# Recognition of a Dodecin Domain-Containing Protein by a Minibinder

The target is a dodecin domain-containing protein from Sphingomonas sp. BK235. Its site comprises an exposed β-strand edge, a neighbouring helix and a pair of arginines.

Target sequence: MPRFAITYSGAGMANVSVERHDSRAEARRAAVSTATSMLLAEGDRFQQGAVDCEVRHEVTGRAERFRVTLSVQKVA

The starting minibinder, 74 residues long: SIEEIIRIAARLLKNVKGEPVVYIDPGGRRYIAFEVEGEVSEAEVSRLLDALPPNIAVQVADKEGRLLVKLRLQ

The two are predicted to dock like this:
Amino acid sequence: MPRFAITYSGAGMANVSVERHDSRAEARRAAVSTATSMLLAEGDRFQQGAVDCEVRHEVTGRAERFRVTLSVQKVA
Amino acid sequence: SIEEIIRIAARLLKNVKGEPVVYIDPGGRRYIAFEVEGEVSEAEVSRLLDALPPNIAVQVADKEGRLLVKLRLQ
């Protein structure tokens, strides 16, 4: 099962996670889920936040980068 | 078991401070967090991954000078 290094940065945090997933698509889903949880943990203190993610396959070095955002807006 | 995971990780990590903390994050996932003095090497992370069940993620987090090794349980 391939290893992926997942880097999370933003909102005063810097985390590296090493995980096994069957595919990069699964690693990406896990990264999105984790980033969302990080934003939820910080969201009580902020109205808007973002986490920049990098999912890197440890053997090939192939990387995918994306940003997960959380925003809370007043309505009326 | 959580106890066995803690035992394995505590043996493989250098310079663990105090007792690990078990908690559930807002997304509903369970973590075991170890506070560590100094540094956590790539070799330590690799040994943890090799010794633990494959569904466990190993995270290294630095927050305000505190170094944490977090194990995400599925």

All structures and binding outcomes here are computer predictions, not measurements. Each round mutates the reference, which is the best binder so far.

## 1. P26->S

P26->S yields a binder predicted to grip the target less firmly than the reference. The loop proline rests against L40 and A41 on the target helix, whereas the serine variant has no reliable bound structure. A small polar side chain is probably a poor cover for this hydrophobic patch. Proline stays.

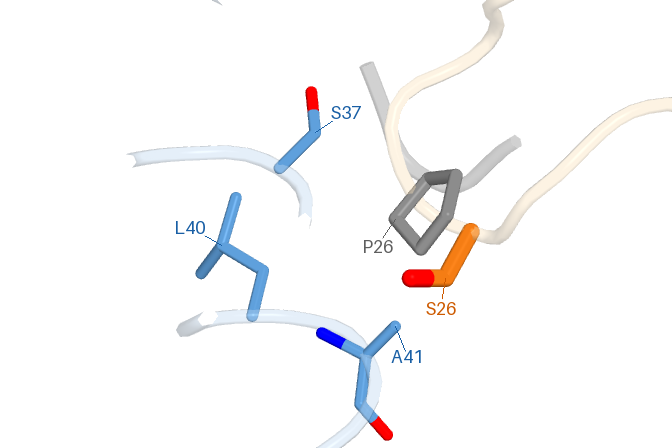
P26->S beside target S37, L40 and A41, with the old side chain gray, the new one orange and target residues blue. Dashes in these pictures mark polar contacts in a single prediction; only those that persist from model to model count as bonds in the text.

## 2. Q59->E

With Q59->E, the binder is expected to hold the target about as firmly as before. Both side chains lie against target S17 from the binder's third strand, suggesting that their shared shape matters more here than charge. The reference keeps glutamine.

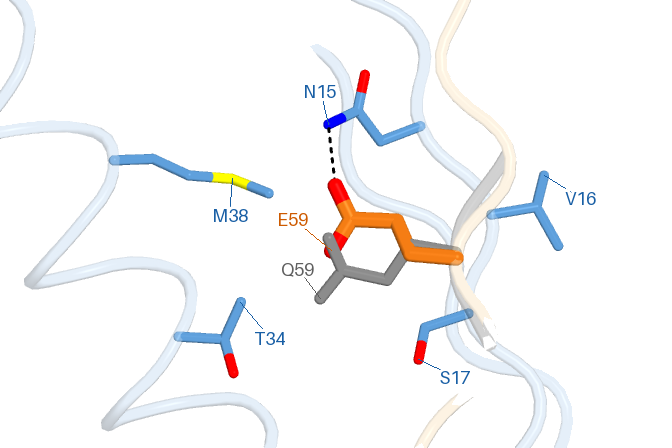
Q59->E with target N15, V16, S17, T34 and M38.

## 3. A57->V

Judged against the reference, A57->V confers diminished predicted binding. Alanine, also on the third strand, touches target E19, but the valine variant cannot be placed with confidence. A branched side chain may crowd the junction where binder and target strands pair. The mutation is dropped.

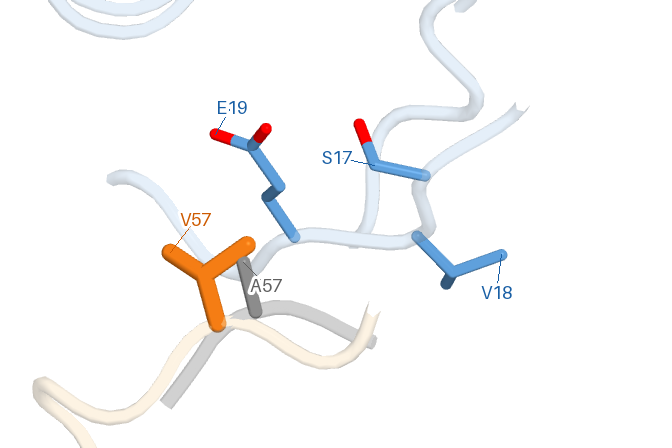
A57->V with target S17, V18 and E19.

## 4. L49->I and A61->L

The variant carrying L49->I and A61->L is modelled to engage the target less strongly than the reference does. L49, on the binder's second helix, contacts target V18 and makes a backbone hydrogen bond to R20. A61, on the third strand, only grazes target A14 and N15. No dependable complex emerges, and the loss cannot be assigned to either mutation alone. Neither is kept.

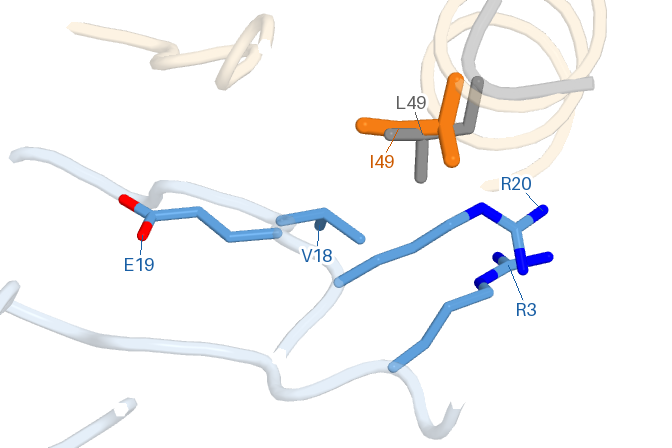
L49->I with target R3, V18, E19 and R20.

## 5. S46->R

S46->R yields a binder whose computed grip roughly equals that of the reference. The second-helix serine hydrogen-bonds to target R3. Arginine instead forms a salt bridge with target E58, and binder L49 gains packing against target R20. However, the new positive charge sits close to R3, and repulsion may cancel these gains. Serine remains.

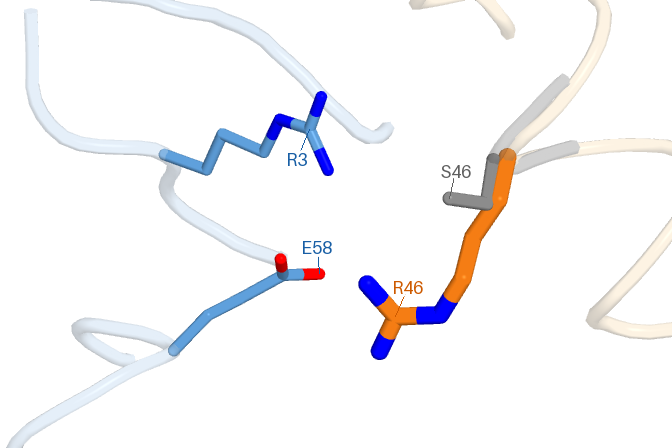
S46->R with target R3 and E58.

## 6. R72->W

With R72->W, the binder is predicted to hold the target less firmly. From the fourth strand, arginine links both parts of the site, forming a salt bridge with target E19 and a hydrogen bond with T34. Tryptophan lacks the charge and flexibility for this role, which may explain why the variant finds no convincing placement. Arginine is retained.

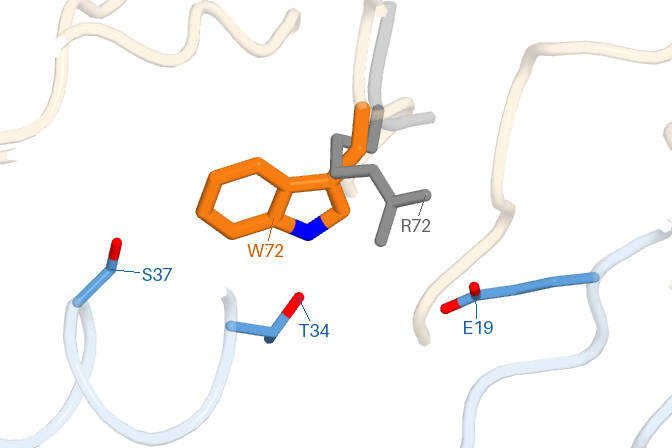
R72->W with target E19, T34 and S37.

## 7. S46->V

Relative to the reference, S46->V confers weaker computed binding. Valine's side chain cannot reproduce serine's hydrogen bond to target R3, and the bound arrangement becomes uncertain. Since the much larger arginine is tolerated, lost polarity is a likelier cause than size. The reference stands.

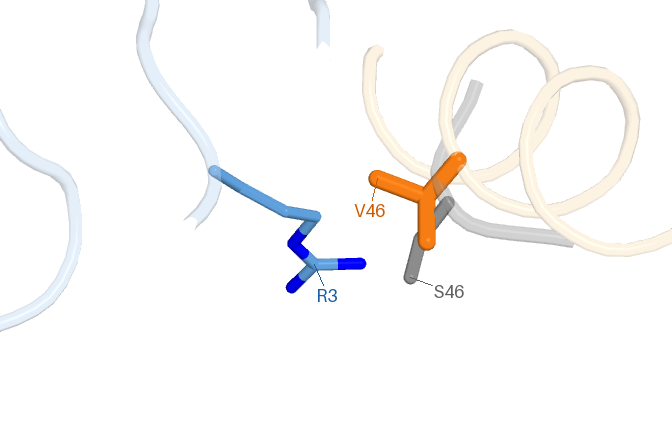
S46->V with target R3.

## 8. L49->V

The L49->V variant is predicted to engage the target more strongly than the reference does. Valine preserves the contact with target V18 and the backbone hydrogen bond to R20, and adds packing against R3. Elsewhere, binder R29 gains a hydrogen bond to target S33, so the shorter side chain may let the binder settle differently. This variant becomes the reference.

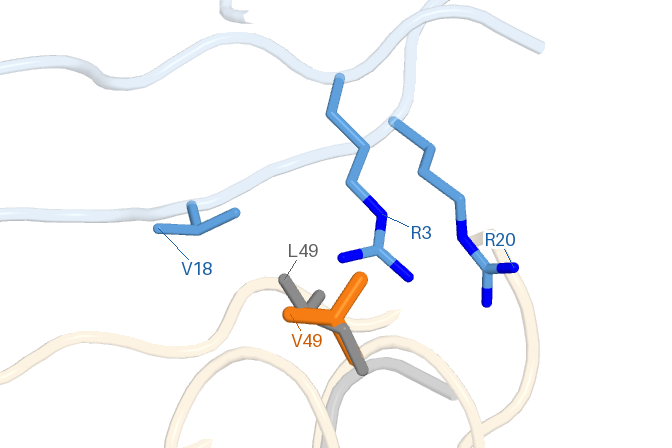
L49->V with target R3, V18 and R20.

## 9. P26->I

P26->I yields a binder expected to grip about as firmly as the new reference. Isoleucine keeps proline's contact with target L40 and exchanges A41 for S37. Binder R29 gains packing against target T34 but loses its bond to S33. Taken with the serine result, this suggests that position 26 needs nonpolar surface more than a ring. The mutation is not adopted.

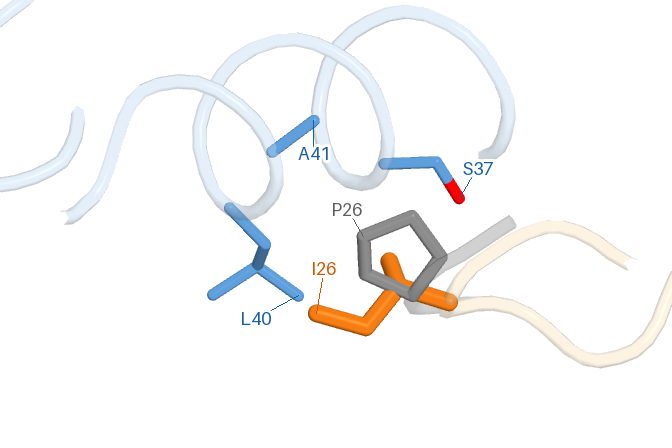
P26->I with target S37, L40 and A41.

## 10. Y31->F

With Y31->F, the modelled binder holds the target less firmly. This second-strand tyrosine only brushes target T34, yet removing its hydroxyl leaves no trustworthy bound structure. The contacts do not explain the loss. Tyrosine stays.

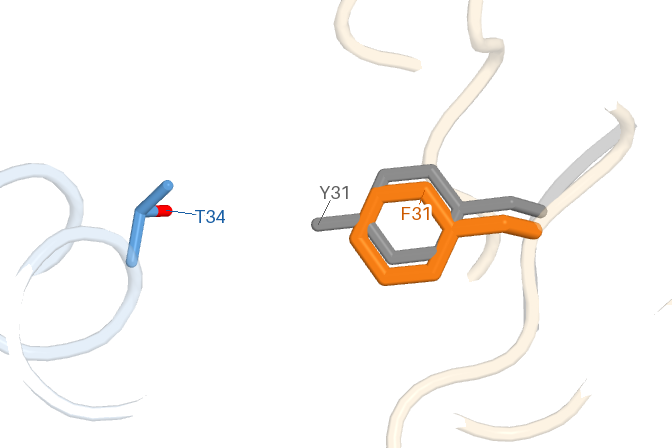
Y31->F with target T34.

## 11. R29->S and D62->W

Judged against the reference, R29->S with D62->W confers diminished predicted binding. R29, on the second strand, hydrogen-bonds to target S33 and T34, while D62, on the third, pairs its backbone with target A14. The variant's placement is unresolved. Serine may be too short to reach the helix, or tryptophan may disturb the pairing, but the effects cannot be separated. Both mutations are discarded.

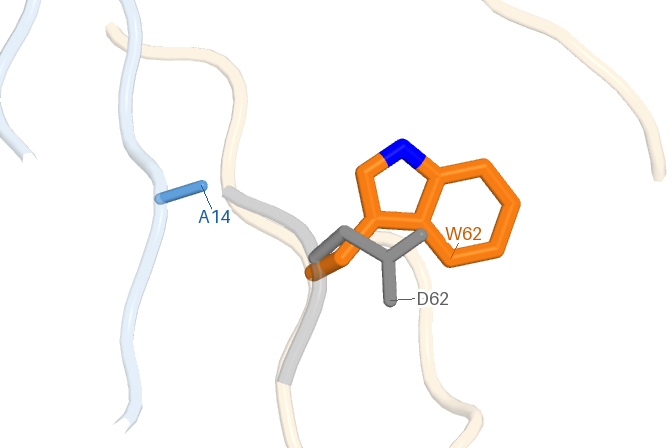
D62->W with target A14.

## 12. A57->T

The A57->T variant is computed to engage the target far less strongly than the reference does. Where alanine fits against target E19, threonine gives no reliable complex. Threonine and valine differ in polarity but both branch at the β-carbon, which points to shape as the shared problem. Alanine remains.

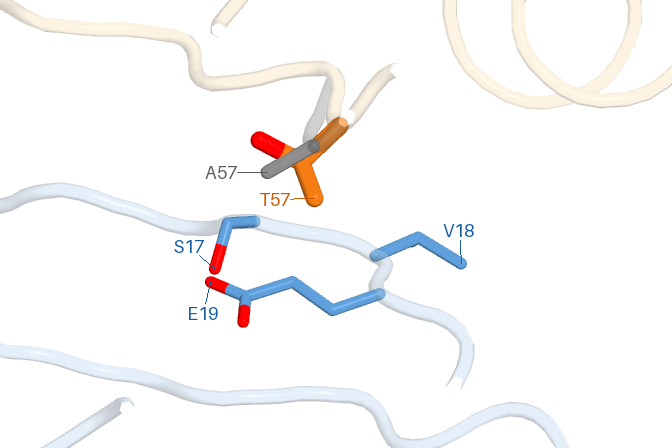
A57->T with target S17, V18 and E19.

## 13. V45->Q

V45->Q yields a binder predicted to grip more firmly than the reference. Like valine, glutamine leans on target V18 from the second helix, but it also hydrogen-bonds to the backbone of target V16. Nearby, target N15 gains a hydrogen bond from binder Q59 and contact with A61. The longer side chain and its amide plausibly help secure the strand edge. The mutation is carried forward.

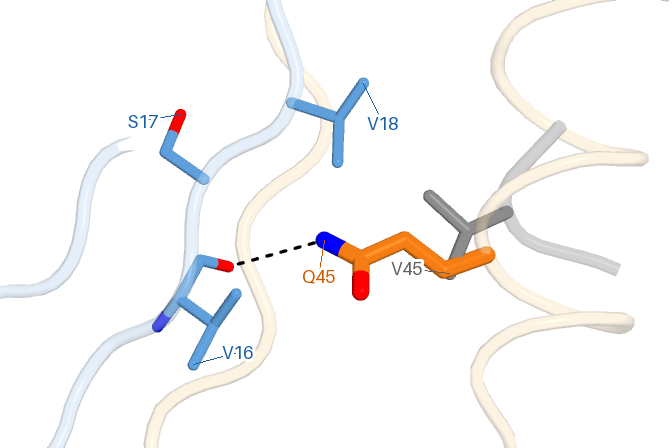
V45->Q with target V16, S17 and V18.

## 14. D25->E and A57->W

With D25->E and A57->W, the binder is expected to hold the target far less firmly. D25, on the first strand, hydrogen-bonds to target S37, whereas glutamate finds no lasting partner. Tryptophan keeps alanine's contact with target E19 and extends to H21 and A30. Meanwhile, binder P26 loses target L40 and A41, and binder R29 loses its bond to S33.

Bulk at position 57 may lever the binder off the target helix, although the longer acid at position 25 could also contribute. Neither mutation is kept.

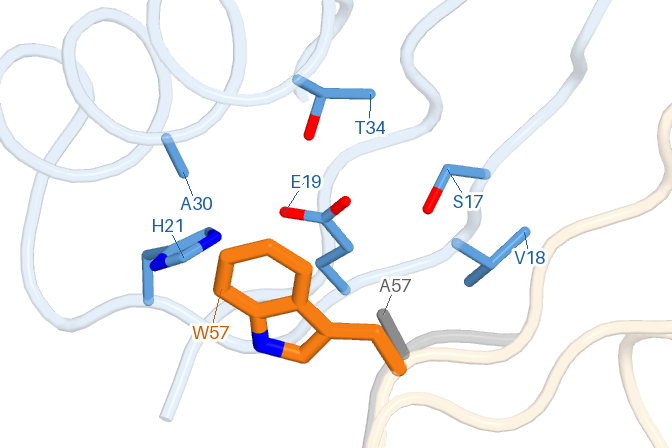
A57->W with target residues including E19, H21 and A30.

## 15. V58->F

Compared with the reference, V58->F confers greatly diminished binding in the prediction. Binder V58, on the third strand, shares a backbone hydrogen bond with target V18, and the variant has no well-defined docking position. Phenylalanine offers the same backbone groups, so its large ring may act indirectly by displacing the strand. Valine is retained.

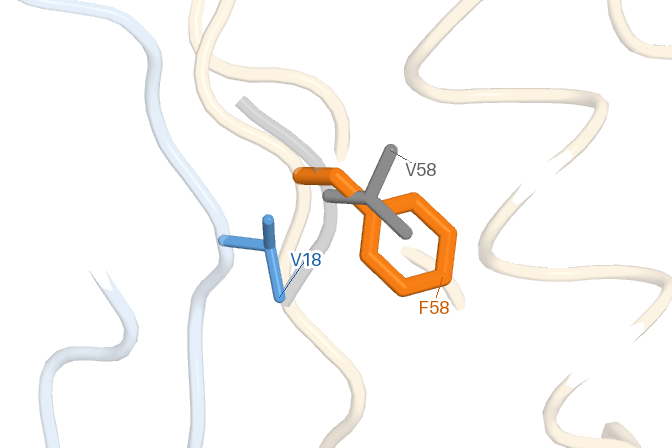
V58->F with target V18.

## 16. G27->I and V49->L

The variant carrying G27->I and V49->L is predicted to engage the target more strongly than the reference does. The loop glycine scarcely reaches target S37, whereas isoleucine lies against both S33 and S37. The restored leucine keeps valine's contacts with target R3 and V18 and its backbone bond to R20, and now also packs against R20. Binder R29 gains packing on target T34 but loses its bond to S33, and binder A61 loses contact with target N15.

Added nonpolar contact probably outweighs these losses. Valine outperforms leucine in round 8, but the surrounding sequence now differs, so neither mutation can take sole credit. Both are kept.

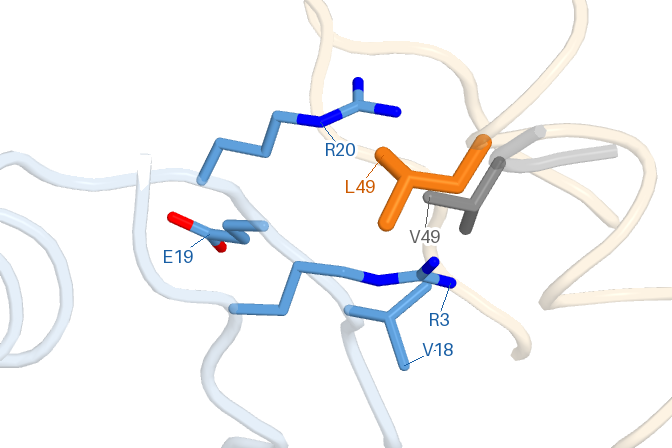
V49->L with target R3, V18, E19 and R20.

## The resulting binder

The best design is that of round 16: SIEEIIRIAARLLKNVKGEPVVYIDPIGRRYIAFEVEGEVSEAEQSRLLDALPPNIAVQVADKEGRLLVKLRLQ

It is predicted to bind far better than the starting design, with a confidently modelled interface. Because position 49 returns to leucine, the only net mutations are G27->I and V45->Q.

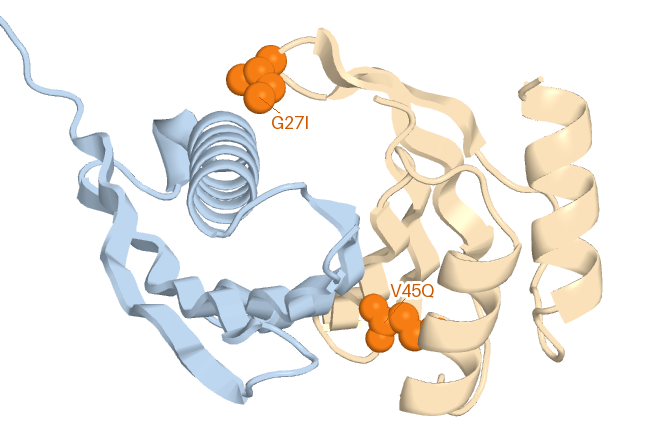
The final complex, with the target pale blue, the binder pale orange and side chains that differ from the start as orange spheres.

## What the target wants

The predictions favor a binder strand that pairs with the target's edge, joining the backbones of binder V58, V60 and D62 to target V18, V16 and A14. Along it they prefer alanine at 57 and valine at 58, and accept glutamine or glutamate at 59.

On the binder's second helix, they favor glutamine at 45 to reach the target backbone, a polar residue at 46, and leucine or valine at 49. Binder D50, never varied, forms salt bridges with target R3 and R20.

Facing the target helix, the favored design has nonpolar residues at 26 and 27, flanked by hydrogen-bonding D25 and R29, though of these only position 26 is tested alone. Binder R72 ties target E19 to T34, and tyrosine is preferred at 31 for reasons that remain unclear.

The predictions argue against β-branching at 57, large aromatic rings at 58 and 72, serine at 26 and valine at 46. They also caution against gaining local contacts at the expense of the hold on the target helix.